The target was a transcription regulator AsnC/Lrp ligand binding domain-containing protein from a Candidatus Bathyarchaeota archaeon.

Target sequence: MASAFVVIKVENREVEKVYADLVALSEVTEAHVIDGIYEVFLLVSTETMSAIEELVQKQIEQIEGVISTLTLIILDPDSKSTSEEIPLATAI

Starting minibinder: DEAMREFTDAYRSLLLLEREGKSSSAKRFVARAKREFKNELKINFGMSDEEADEFLKEIEKEFNQ

The predicted pose of the binder on its target:
């Protein structure tokens, strides 16, 4: 399971349509709209990291009204570092 | 330079969501997203932990003026 934040810049007056198209995607688990330079913030989840790139390039960026995107891969949603106790084995 | 400008614009927009968002889910979302914005500075812009913190603090100071 791979997750990312996707931050989306939308053409003027297109945010409602773009939002509707975005939330219809099954990979989108959260979506927030704000009146900023970037107008839509998404949380997406896929099976693999390469599926995130495909989702962004082949689907999200192809939505009419999307100007550009910024993708932030979520690297370690639950990281533990315990040097003095019974440690969990962690992948580096 | 253009990547850093886009990063900064996106972070300012996240701060606006933080200010305007009223739901607990929006607040949790913002908190999680801030961690990943910092990670981006460290991993892809080569900043130390302390440099990334200072960079984001400066954006926050300008936003709150």
């Amino acid at each position: 399971m791979a997750s990312a934040f996707v931050v989306i810049k939308v053409e003027n007056r297109e945010v409602e349509k773009v939002y509707a198209d975005l939330v219809a995607l099954s990979e989108v688990t959260e979506a927030h709209v704000i009146d900023g330079i970037y107008e839509v913030f998404l949380l997406v989840s896929t099976e693999t990291m390469s599926a995130i790139e495909e989702l962004v390039q082949k689907q999200i960026e192809q939505i009419e009204g999307v100007i550009s995107t910024l993708t932030l891969i979520i690297l370690d949603p639950d990281s533990k570092s315990t040097s003095e106790e019974i440690p969990l084995a962690t992948a580096i | 330079d253009e990547a850093m400008r886009e990063f900064t614009d996106a972070y300012r927009s996240l701060l606006l969501l933080e200010r305007e968002g009223k739901s607990s889910s929006a607040k949790r979302f913002v908190a999680r997203a801030k961690r990943e914005f910092k990670n981006e500075l460290k991993i892809n812009f080569g900043m130390s932990d302390e440099e990334a913190d200072e960079f984001l603090k400066e954006i926050e100071k300008e936003f709150n003026q």

However plausible they seem, all the structures and binding effects described here were computed, not measured.

## Variant 1

G21K with E36A gave a better predicted binder and became the running best. In the binder's loop, G21 had made no lasting contact, whereas K21 hydrogen-bonded to the backbone of target V33. In binder helix 2, A36 still touched target F5 but gave up the glutamate's contacts with target L72 and I74. The new bond may have outweighed that loss, though neither mutation was tested alone.

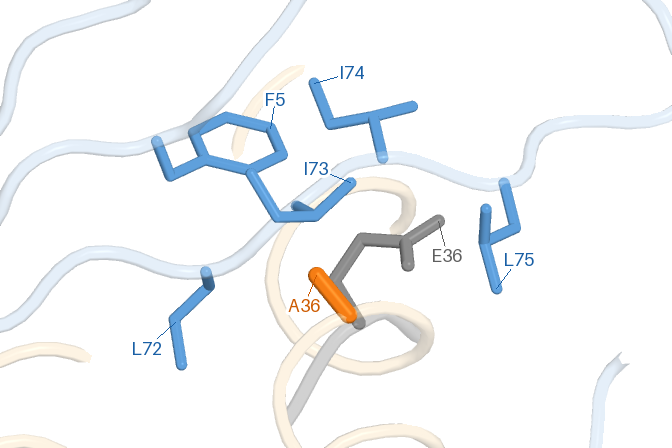
E36A near target F5, L72 and I74, with the old side chain gray, the new one orange and target residues blue. The close-ups each come from a single predicted structure, whose polar contacts are dashed; the description keeps to bonds found in a majority of the models.

## Variant 2

The pair A10F and E40S was computed to be strongly unfavorable. In binder helix 1, A10 had rested against target Y38; phenylalanine instead met target V7, K9, E39 and L70. In helix 2, S40 only grazed target L72, against which E40 had packed. The binder shifted and its D9 left target I37 and Y38, perhaps because the ring did not fit the alanine's space.

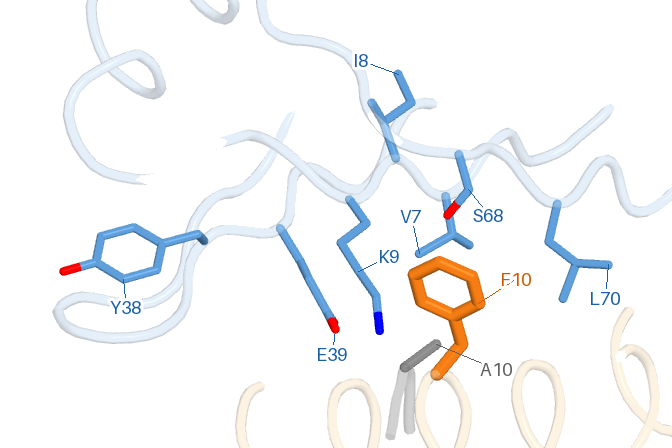
A10F among target V7, K9, Y38, E39 and L70.

## Variant 3

F29L made a much poorer predicted binder. From helix 2, the phenylalanine had lain against target F5, E30, H32, F41 and L42. Leucine reached target L43 but lost F41 and L42, and binder D9 and A10 parted from the target's I37–Y38 loop. Hydrophobicity alone seemed insufficient: a flat ring probably covered these strands better than a branched chain.

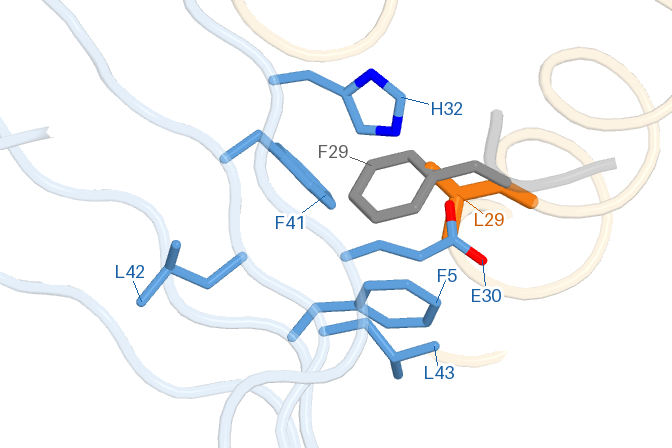
F29L with target F5, E30, H32, F41, L42 and L43.

## Variant 4

Combining S13K with F29L was also computed to be highly unfavorable. Binder S13, in helix 1, had hydrogen-bonded to the backbone of target I37 and Y38. Lysine exchanged that close-range bonding for a salt bridge with target E39, the binder moved, and its L29 touched only target F5 and L43. Since F29L was already damaging alone, the lysine's share remained uncertain.

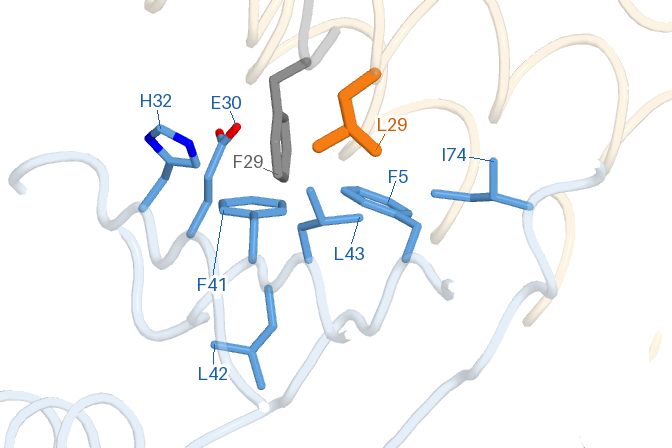
F29L in variant 4, near target F5, H32, F41 and L43.

## Variant 5

F29Y was computed to be about neutral and was not kept. Tyrosine preserved the phenylalanine's contacts, added target L43 and hydrogen-bonded to the backbone of target L42. This supported the idea that the aromatic ring mattered most, although the contacts did not explain why the additions brought no gain.

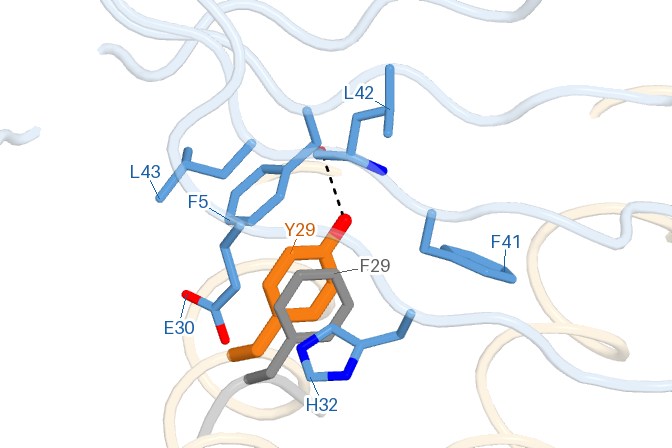
F29Y beside target F5, H32, F41, L42 and L43.

## Variant 6

With F29Y and R32E together, the design was a poorer predicted binder. The tyrosine behaved as before, and position 32 in binder helix 2 still touched target F5. Binder D9, however, left target I37 and Y38 for a salt bridge with target K9. As F29Y alone had been neutral, R32E was the likely cause, possibly because it added negative charge near acidic target residues such as E30.

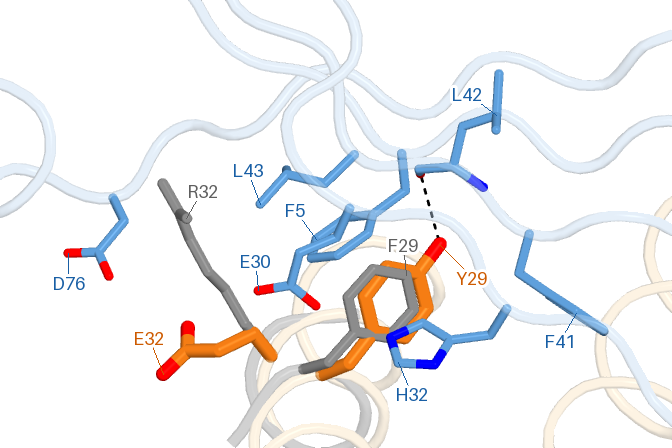
F29Y and R32E with target F5, E30, H32, L42 and D76.

## Variant 7

A10G plus L14A, both in helix 1, was computed to be unfavorable. Glycine lost the alanine's contact with target Y38, while A14 still reached target F41 with a smaller side chain. Binder S13 also lost its bond to the backbone of target I37. Less nonpolar surface and glycine's tendency to loosen helices could both have contributed.

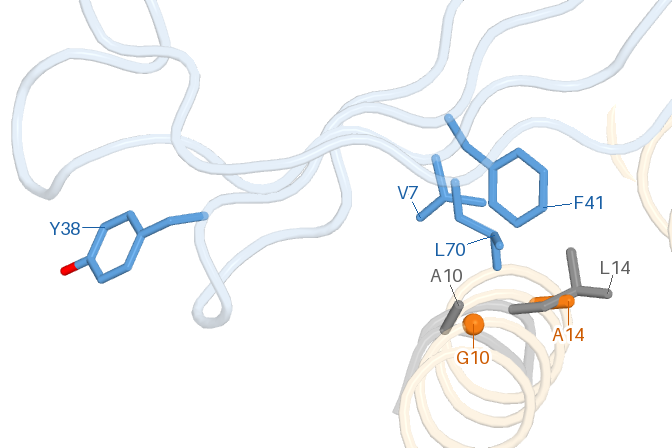
A10G and L14A facing target V7, Y38, F41 and L70.

## Variant 8

L17I and R32A were jointly computed to be favorable, and both entered the running best. In binder helix 1, I17 kept the leucine's packing against target I34 and F41 but not H32. Binder A32 touched target F5 as arginine had, suggesting that this contact needed neither length nor positive charge. No new contact accounted for the gain, and neither mutation could be credited separately.

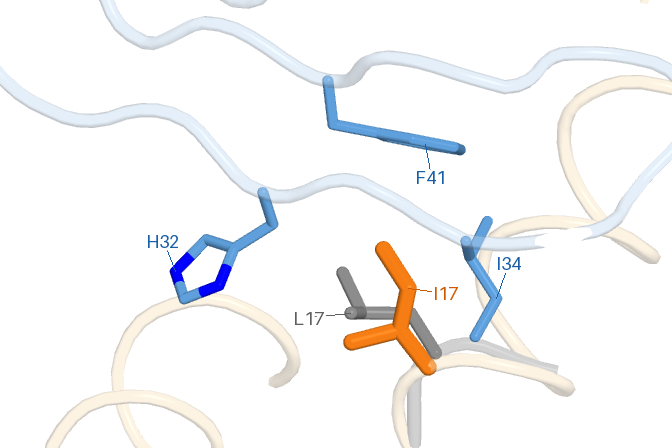
L17I next to target H32, I34 and F41.

## Variant 9

E40A yielded a poorer predicted binder than the new running best. Glutamate had leaned on target L72, presumably through its methylene groups, and alanine scarcely reached that far. Binder I17 and K21 picked up contacts with target H32, but binder D9 and A10 lost theirs with the I37–Y38 loop. A charged residue had apparently been supplying useful nonpolar packing.

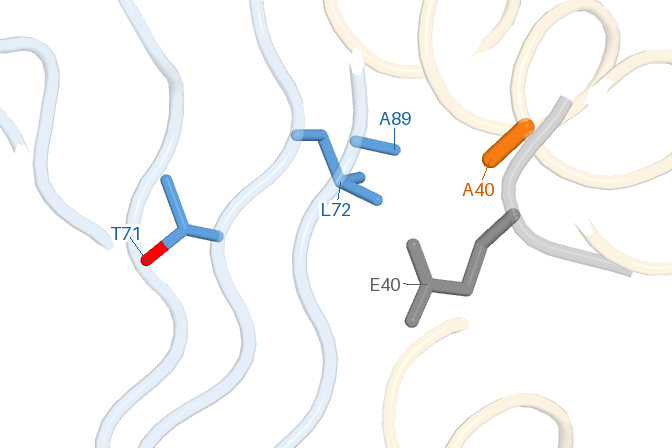
E40A near target T71, L72 and A89.

## Variant 10

The combination of F37T and E40D was computed to be very unfavorable. In binder helix 2, F37 had spanned target F41 and L72; threonine merely brushed L72. Binder D40 retained its contact with that leucine despite being shorter. Removal of the aromatic bridge was thus a plausible explanation, though the paired mutations left it unproven.

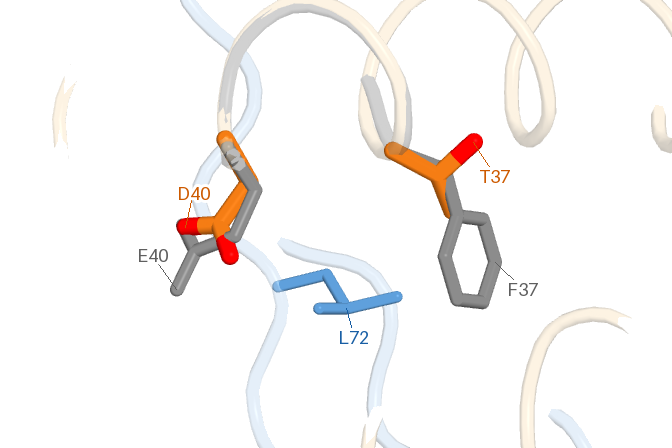
F37T and E40D beside target L72, with the old binder superimposed on the new pose.

## Variant 11

E6W with A33Y produced a far poorer predicted binder. In helix 1, E6 had hardly met the target, whereas tryptophan contacted target V7, K9, S68, T69 and L70 and hydrogen-bonded to E39. In helix 2, Y33 added target L72 to the alanine's contact with F5. The binder was displaced, and its D9 and A10 came off target Y38, suggesting that the added bulk won new contacts at the expense of the original fit.

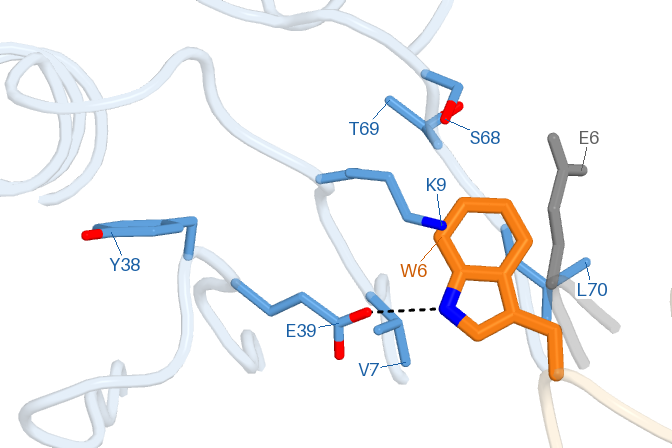
E6W among target V7, K9, E39, S68, T69 and L70.

## Variant 12

Together, A26V and F37Y were computed to be markedly unfavorable. Position 26, in binder helix 2, only skimmed target H32 with either side chain. Binder Y37 kept target L72 but lost F41, and binder D9 and A10 again left the target loop. A hydroxyl may have been poorly suited to this nonpolar patch, although valine, a weak helix former, could also have been responsible.

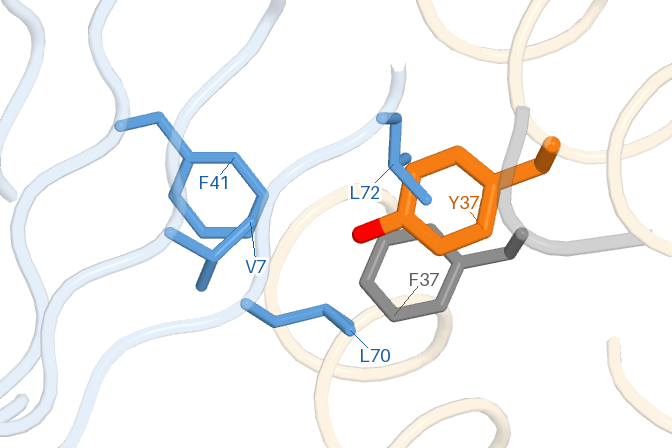
F37Y with target V7, F41, L70 and L72.

## Variant 13

M47F left predicted binding essentially unchanged and was not carried forward. Neither methionine nor phenylalanine made a persistent target contact from this binder loop position, so the ring presumably had nothing to add to the interface.

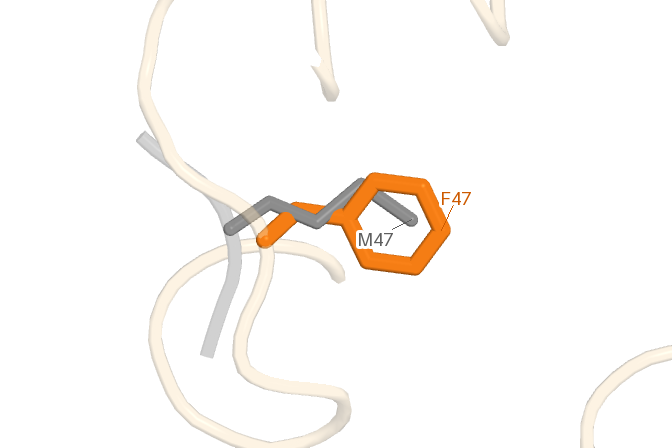
M47F, with no target residue close enough to be drawn.

## Variant 14

A33W was a much poorer predicted binder. Where alanine had touched only target F5, tryptophan also reached V7 and L72. The binder settled differently, bringing its own F7 onto target L70 and L72 while its D9 and A10 lost the I37–Y38 loop. Echoing variant 11, this single mutation suggested that position 33 had to be small for helix 2 to sit closely on the target.

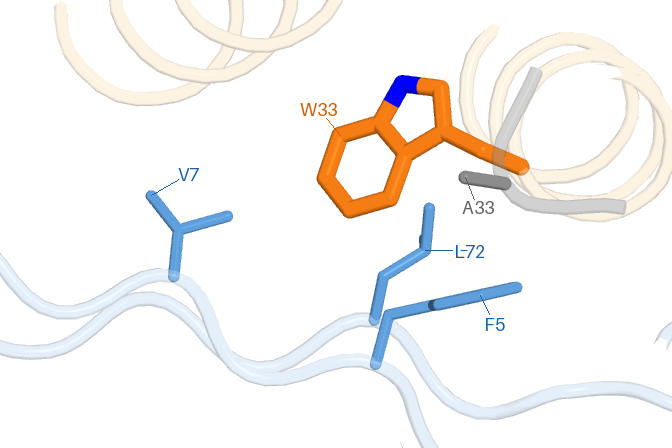
A33W against target F5, V7 and L72.

## Variant 15

D1S was computed to be favorable and joined the running best. Neither residue at the binder's N terminus held a stable contact with the target, so the contacts offered no explanation. An effect on overall charge or on the start of helix 1 was conceivable.

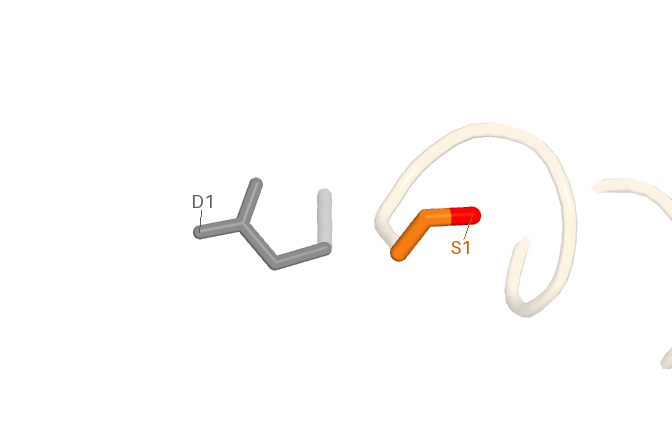
D1S, with no target residue within drawing distance.

## Variant 16

A far poorer predicted binder resulted from E40G. Packing against target L72 disappeared, leaving only a glancing contact with target P87. Binder F7 met L72 instead, and binder A10 moved from target Y38 to V7. The penalty exceeded that of E40A, as might be expected from removing the whole side chain and making the helix more flexible.

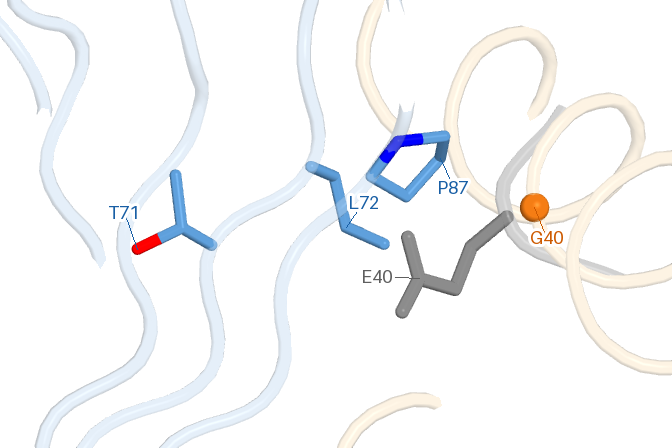
E40G near target T71, L72 and P87.

## Variant 17

I43T was computed to be roughly neutral, and the running best was retained. In binder helix 2, isoleucine had made only marginal contact with target L75, and threonine made none that lasted. This peripheral position seemed to contribute little.

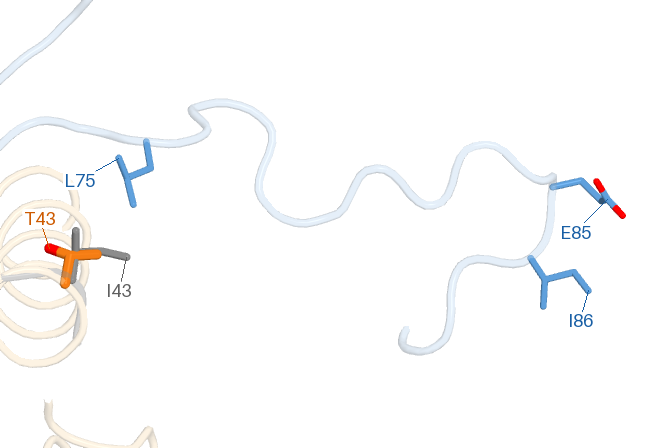
I43T with target L75, E85 and I86.

## The resulting design

The best design overall was variant 15, carrying D1S, L17I, G21K, R32A and E36A. It was a far better predicted binder than the starting design, and its interface was modelled with confidence.

Final sequence: SEAMREFTDAYRSLLLIEREKKSSSAKRFVAAAKRAFKNELKINFGMSDEEADEFLKEIEKEFNQ

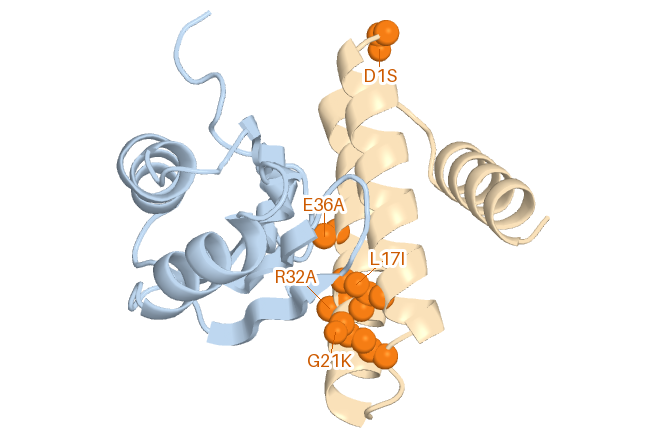
The final complex, with the target pale blue, the binder pale orange and the side chains that differ from the start as orange spheres.

The predictions favored a binder that covered the target's nonpolar strands while staying seated on its I37–Y38 loop. In binder helix 1, D9 and a small A10 packed against that loop, and S13 offered a short hydrogen-bonding side chain to its backbone. Every poorer variant lost the D9 packing, although this may have been a symptom of a disturbed fit rather than its cause. Aliphatic binder residues L14, L16 and I17 covered target I34 and F41, and binder K21 reached the backbone of target V33.

In binder helix 2, the predictions favored phenylalanine or tyrosine at 29, over target F5, H32 and F41, and phenylalanine at 37, between target F41 and L72. Alanines at binder positions 32, 33 and 36 sufficed around target F5, while position 40 did best with glutamate, long enough to reach target L72.

They disfavored leucine at binder position 29, bulk at 33, truncation at 40 and probably negative charge at 32. Large residues at 6, 10 and 13 and replacements of F37 also fared badly, though only tested alongside other mutations. Additional contacts brought no predicted benefit when the binder shifted to make them.